# Varying a helical minibinder against thymidylate kinase

The target is thymidylate kinase from Pseudomonadota, an enzyme that phosphorylates dTMP to dTDP. The site is mostly helical, with exposed nonpolar side chains bordered by a loop rich in aspartate.

Target sequence: MAHKKFIVFEGNEGTGKSTHIKYASDYLTQKKIDHIVTREPGGTSFGESVRSILLDKNSDLDSLSEAMLFYASRVFNYNNIILKALNDNKYVICDRFHYSTLVYQGIAENNETVIDLHKTLDSYFSEHISLVFHLDASIETCLNRIGSREVSDKFEEQGEKFLIKIKTSYEKIFLENNKVTKILTDEDISIVQKNIQKRLDVLINE

The binder has 68 residues and meets this site with two helices.

Starting design: MTFAEKAVELINKKAGELIKNARKSKFIRETFGPILTKEEEREIRAYHIKRRDEIYAEFVKAYRELGQ

All structures and outcomes here come from structure prediction, and nothing was measured in a binding experiment. Each trial makes changes to the binder and is compared with the parent sequence, meaning the best design up to that point.

## Along the two binder helices

Trial 1 makes the change E5D in the first helix, where binder Glu5 rests against target Tyr124. The result is a predicted loss. Asp5 keeps the charge but hardly reaches the tyrosine, probably because it is one methylene shorter. Glu5 stays.

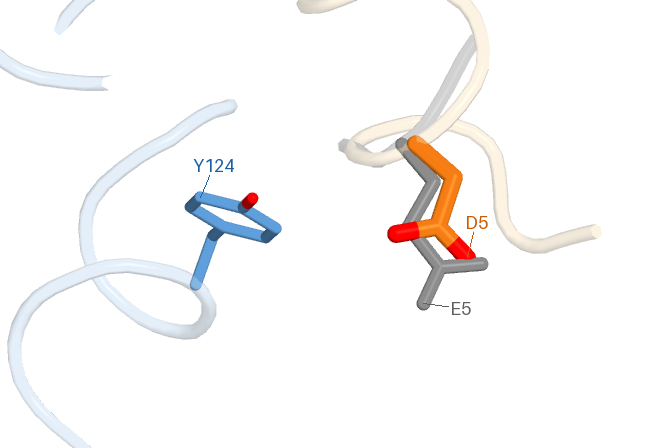
E5D is shown beside target Tyr124, with the old side chain in gray, the new one in orange and the target residue in blue. Dashes in these pictures mark polar contacts in a single prediction; the text counts only contacts that most of the models share.

Trial 2, L18Q/I19H, moves along the same helix. Binder Leu18 lies against target Ser65 and Met68, and binder Ile19 against target Phe46, Ile53 and Leu69. Predicted binding is far weaker, and the changes are dropped. The variant has no reliable placement on the target. Burying polar groups against nonpolar surface may be the cost, though the two changes cannot be separated here.

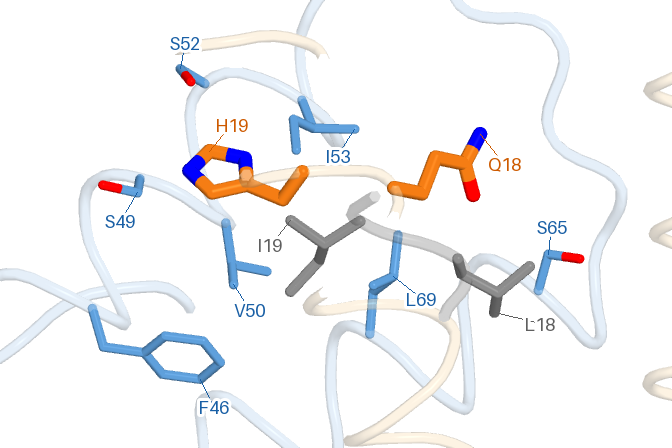
L18Q/I19H is laid onto the parent's pose, near target Phe46, Ile53, Ser65 and Leu69.

Trial 3 tests F59V in the second helix, where binder Phe59 sits among target Leu64, Met68 and Leu117. It comes out far behind in the prediction, so Phe59 remains. No dependable bound arrangement emerges, and a likely explanation is that valine is too short to span the hydrophobic patch the ring covers.

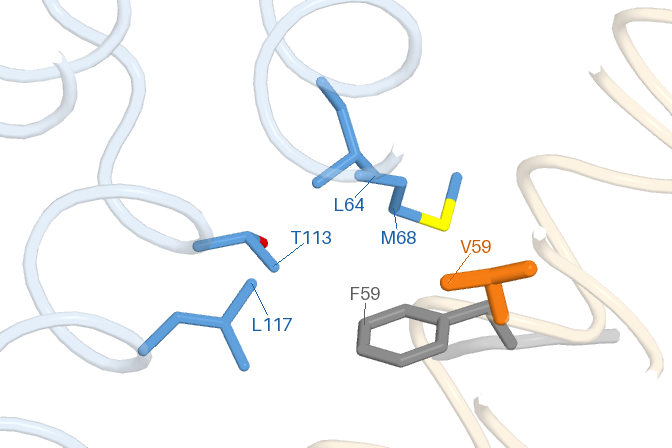
F59V is laid onto the parent's pose, with target Leu64, Met68, Thr113 and Leu117.

Trial 4 combines I19M/R52W. Binder Ile19 occupies the patch around target Phe46, while binder Arg52 hydrogen-bonds to the backbone of target Asp60 and leans on Asp62. A large predicted loss follows, and neither change is kept. Met19 touches target Ser49, Val50, Ile53 and Leu69 but gives up Phe46. Trp52 meets target Leu61, and binder Tyr63 gains a hydrogen bond to the backbone of target Asp116. Either the altered hydrophobic fit or the removal of a cation from beside the acidic loop could be responsible.

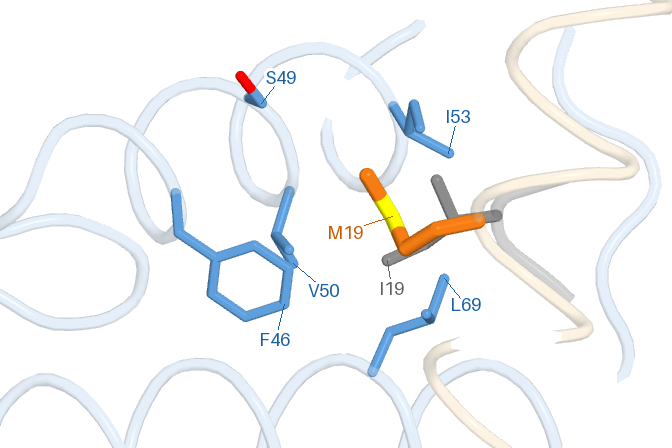
I19M is shown with target Phe46, Ser49, Val50, Ile53 and Leu69.

## Toward the edges of the site

Trial 5 is A7K/V60S. Binder Ala7 only grazes target Thr120 and Leu121, as binder Val60 does target Leu64. The pair comes out behind in the prediction and is set aside. Lys7 reaches target Tyr124, Ser60 brushes target Asp116, and the binder shifts. It gains contacts with target Val75, Met68 and Leu61 through Ile11, Ala15 and Ile19, while its Phe3, Val8 and Ile11 lose target Thr120, Tyr124 and Met68, respectively. Making room for the long, charged lysine may be what moves the helix.

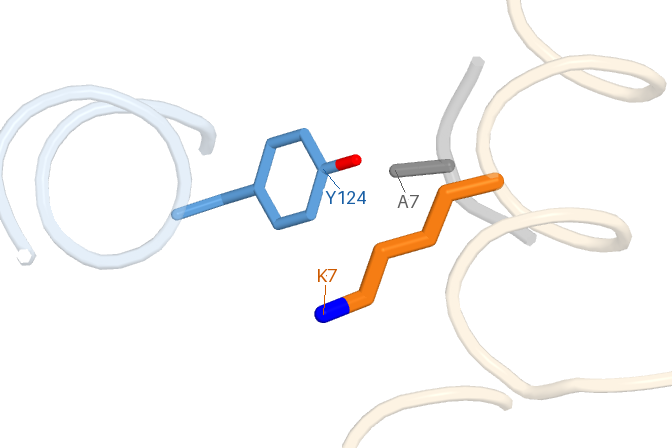
A7K is shown near target Tyr124, with the old binder laid onto the new pose.

Trial 6 introduces S25H at binder Ser25, which has no consistent contact with the target. This is a predicted gain, and His25 enters the parent sequence. The larger side chain just reaches target Asn58 and Asp60 in the loop. A polar ring plausibly suits those neighbours, but such light contacts do not fully explain the result.

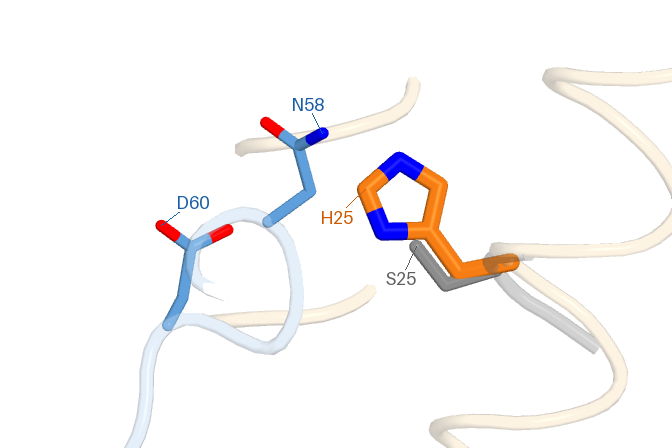
S25H is shown with target Asn58 and Asp60.

Trial 7, A7T/V8I, changes binder Ala7, lightly touching target Thr120 and Leu121, and binder Val8, seated on target Val75 and Tyr124. Predicted binding is stronger, and both changes carry forward. Thr7 now packs against Thr120 and Leu121, and Ile8 adds Leu121 to the contacts valine made. Meanwhile binder Glu5 leaves target Tyr124, and binder Ile11 loses target Ala72 and Leu117. Modest enlargement seems to fill spare room around Leu121, although neither change can be credited alone.

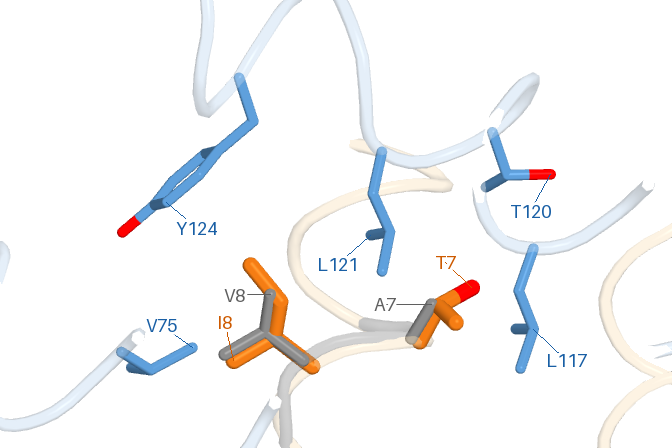
A7T/V8I is shown with target Val75, Leu117, Thr120, Leu121 and Tyr124.

## Around the acidic loop

Trial 8 pairs F3K/I49K. Binder Phe3 rests on target Thr120, and binder Ile49 on the loop's Asp60. The prediction is essentially level, and the parent sequence stands. Lys3 still meets Thr120, whereas Lys49 finds no lasting partner. Binder Arg45 loses its packing and salt bridge with Asp60, and binder Thr7 leaves Thr120. New contacts may compensate: binder Ile11 reaches target Ala72, binder Leu18 reaches target Leu69, and binder Arg52 hydrogen-bonds to the backbone of target Ser59.

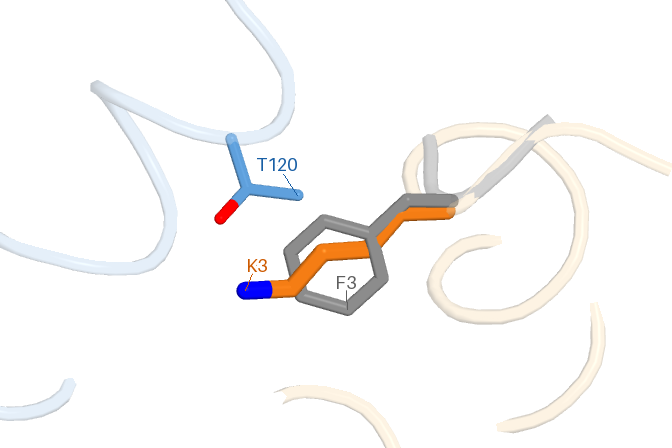
F3K is shown beside target Thr120.

Trial 9 makes R29E/V60A. Binder Arg29 forms a salt bridge with target Asp56 and lies against target Asn58, hydrogen-bonding to its backbone. Binder Val60 skims target Leu64 and Thr113. The predicted loss is large, and the pair is discarded. Neither new residue holds a contact, and binder Arg45 and Ile49 both let go of target Asp60. Those Asp60 contacts also vanish in trial 8 without net cost, so reversing the charge beside Asp56 is the likelier cause, though V60A may contribute.

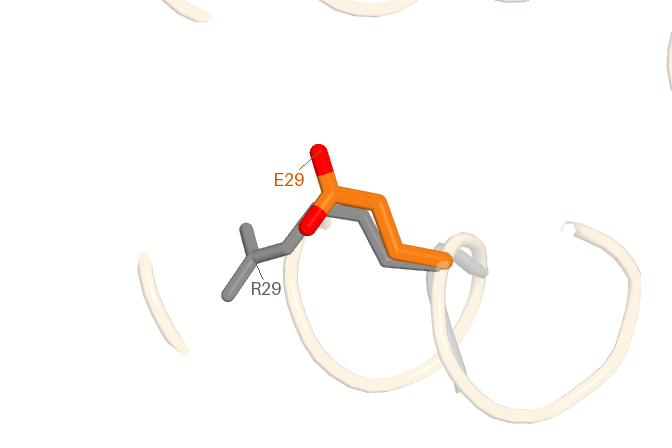
R29E is shown with the old binder laid onto the new pose and no target residue close enough to draw.

## Across the hydrophobic face

Trial 10 tries I8W, where binder Ile8 contacts target Val75, Leu121 and Tyr124. It falls far behind in the prediction, leaving Ile8 in place. Trp8 keeps Val75 and Leu121 but loses Tyr124. Both valine and isoleucine reach that tyrosine, which suggests a space shaped for a compact, branched side chain and poorly suited to a broad indole.

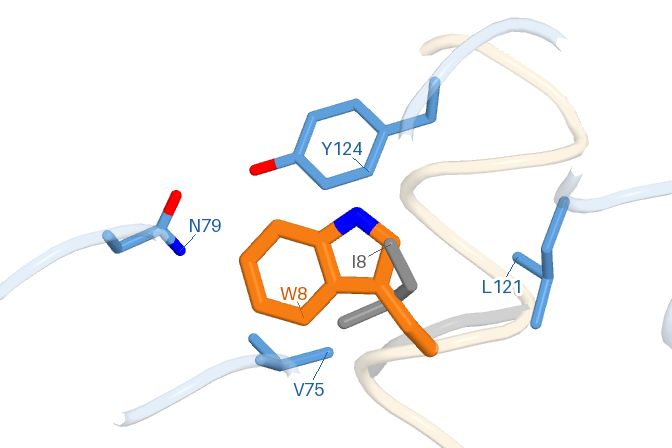
I8W is shown with target Val75, Asn79, Leu121 and Tyr124.

Trial 11 is R23Y/F59M. Binder Arg23 makes only glancing contact with target Ser49, and binder Phe59 covers target Leu64, Met68 and Leu117. Predicted binding is weaker, so the parent sequence is retained. Tyr23 hydrogen-bonds to target Ser52 and touches Ile53, and binder Lys14 gains target Met68, but Met59 no longer reaches Leu64. Read alongside F59V, this suggests that methionine replaces only part of the ring's packing, although the effect of R23Y is not isolated.

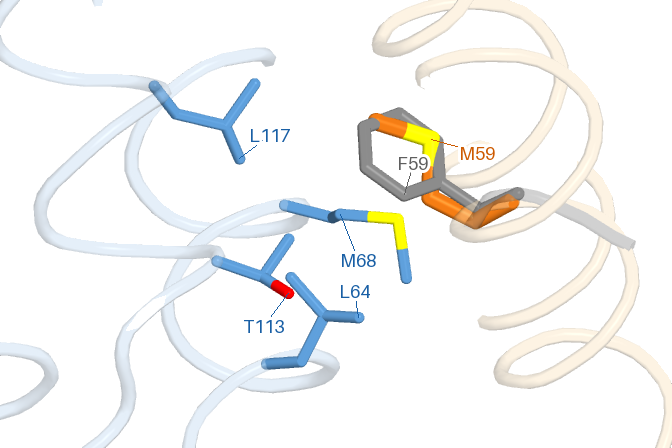
F59M is shown with target Leu64, Met68, Thr113 and Leu117.

Trial 12 makes A15W at binder Ala15, which sits just within reach of target Met68, Leu69 and Ala72. The outcome is a large predicted loss, and alanine stays. Trp15 contacts target Phe46, Leu54, Leu69 and Ala72, but binder Ile11, Leu18 and Ile19 lose target Met68, Ser65 and Leu69, respectively. The indole probably acts as a wedge, making its own contacts at its neighbours' expense.

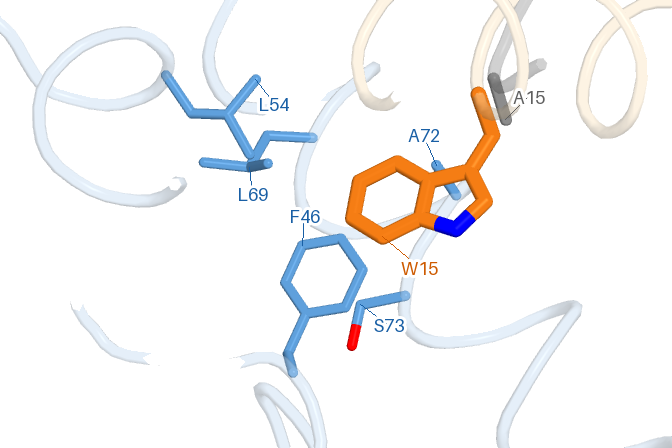
A15W is shown with target Phe46, Leu54, Leu69 and Ala72, with the old binder laid onto the new pose.

Trial 13 combines I11Y/Y63S. Binder Ile11 lies on target Met68 and Tyr71. Binder Tyr63 hydrogen-bonds to target Asp116 and Thr120 while resting against Asp116 and Leu117. Predicted binding is much weaker, and both changes are dropped. The variant cannot be placed with confidence. Crowding at position 11, the loss of the tyrosine's reach at position 63, or both could account for this.

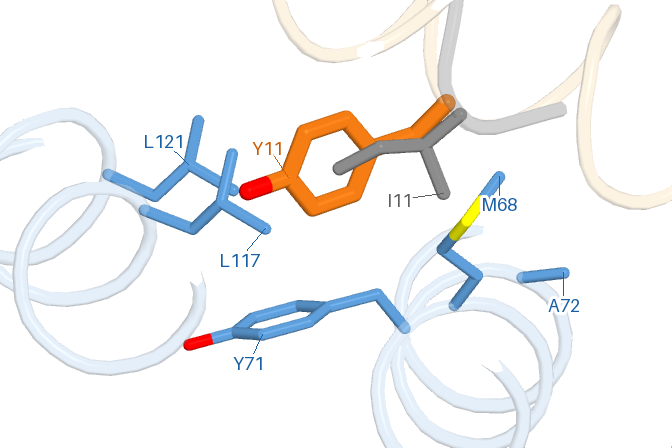
I11Y is shown with target Met68, Tyr71, Ala72, Leu117 and Leu121.

## Where the loop meets the helical face

Trial 14 tests L18H/Y56N. Binder Leu18 touches target Ser65 and Met68, and binder Tyr56 lies against target Asp62 and Leu64. The variant comes out ahead in the prediction and becomes the parent sequence. His18 keeps leucine's contacts and adds target Leu69, while Asn56 keeps Leu64 and hydrogen-bonds to Asp62. Binder Ala15 settles onto target Met68 and Leu69, and binder Arg52 onto target Leu61, so the pair may allow closer seating. The tolerance of a polar residue at position 18 also hints that I19H is the more costly change in trial 2.

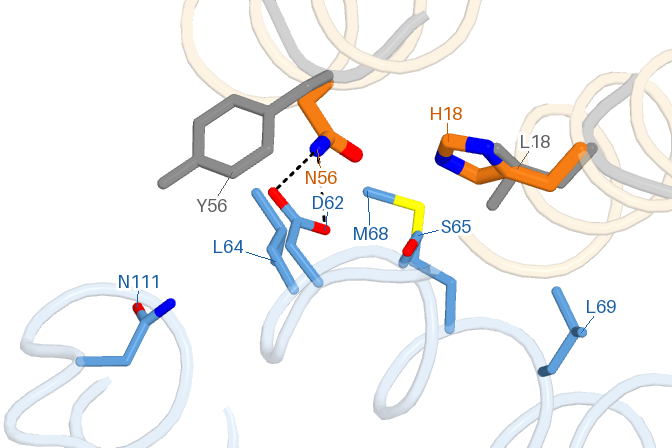
L18H/Y56N is shown with target Asp62, Leu64, Ser65, Met68 and Leu69.

Trial 15 makes A15L/R52K. Binder Ala15 now fits against target Met68 and Leu69. Binder Arg52 hydrogen-bonds to the backbone of target Asp60, forms a salt bridge with Asp62 and also touches Leu61 and Ser65. The pair brings a large predicted loss and is not kept. No trustworthy pose is found. Leucine may overfill position 15, as tryptophan appears to, and lysine keeps the charge but lacks arginine's broad hydrogen-bonding group.

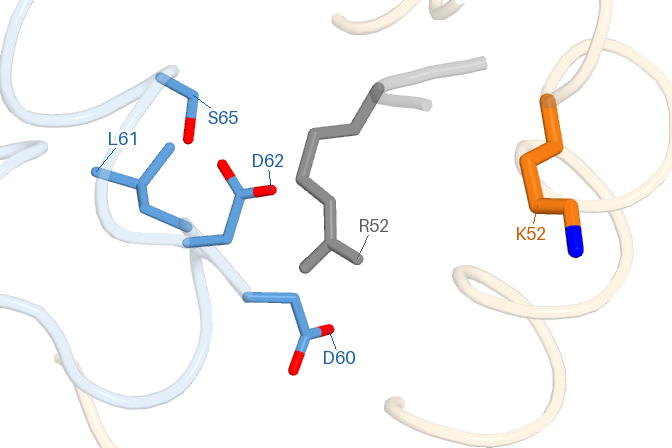
R52K is laid onto the parent's pose, with target Asp60, Leu61, Asp62 and Ser65.

## The interface as a whole

The best design comes from trial 14 and carries A7T/V8I/L18H/S25H/Y56N. Its predicted binding is far stronger than that of the starting design, and its interface is modelled with confidence.

Final design: MTFAEKTIELINKKAGEHIKNARKHKFIRETFGPILTKEEEREIRAYHIKRRDEINAEFVKAYRELGQ

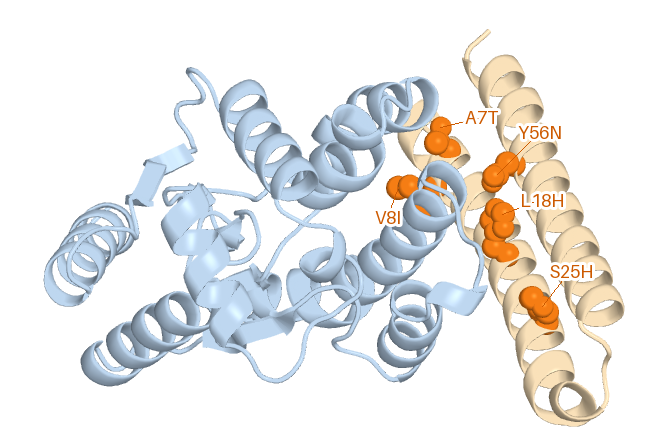
The final complex is shown with the target in pale blue, the binder in pale orange and the side chains that differ from the start as orange spheres.

The predictions favor a closely sized hydrophobic centre. On the binder, this means compact, branched Ile8 against target Val75, Leu121 and Tyr124, small Ala15 against target Met68 and Leu69, and aromatic Phe59 across target Leu64, Met68 and Leu117. Single changes show that each of these positions is sensitive. Binder Ile11, Ile19 and the hydrogen-bonding Tyr63 also appear worth keeping, on evidence from paired changes.

Around that centre, the predictions favor polar side chains that complement the target's acidic loop: binder Arg29 at target Asp56, binder Arg52 at target Asp60 and Asp62, and binder His25 near target Asn58. The binder's His18 and Asn56 are favored as a pair, as is Thr7 alongside Ile8. The changes to avoid, by the same predictions, are bulky residues at binder positions 8 and 15, shorter ones at 5 and 59, and probably a polar residue at 19 or a negative charge at 29.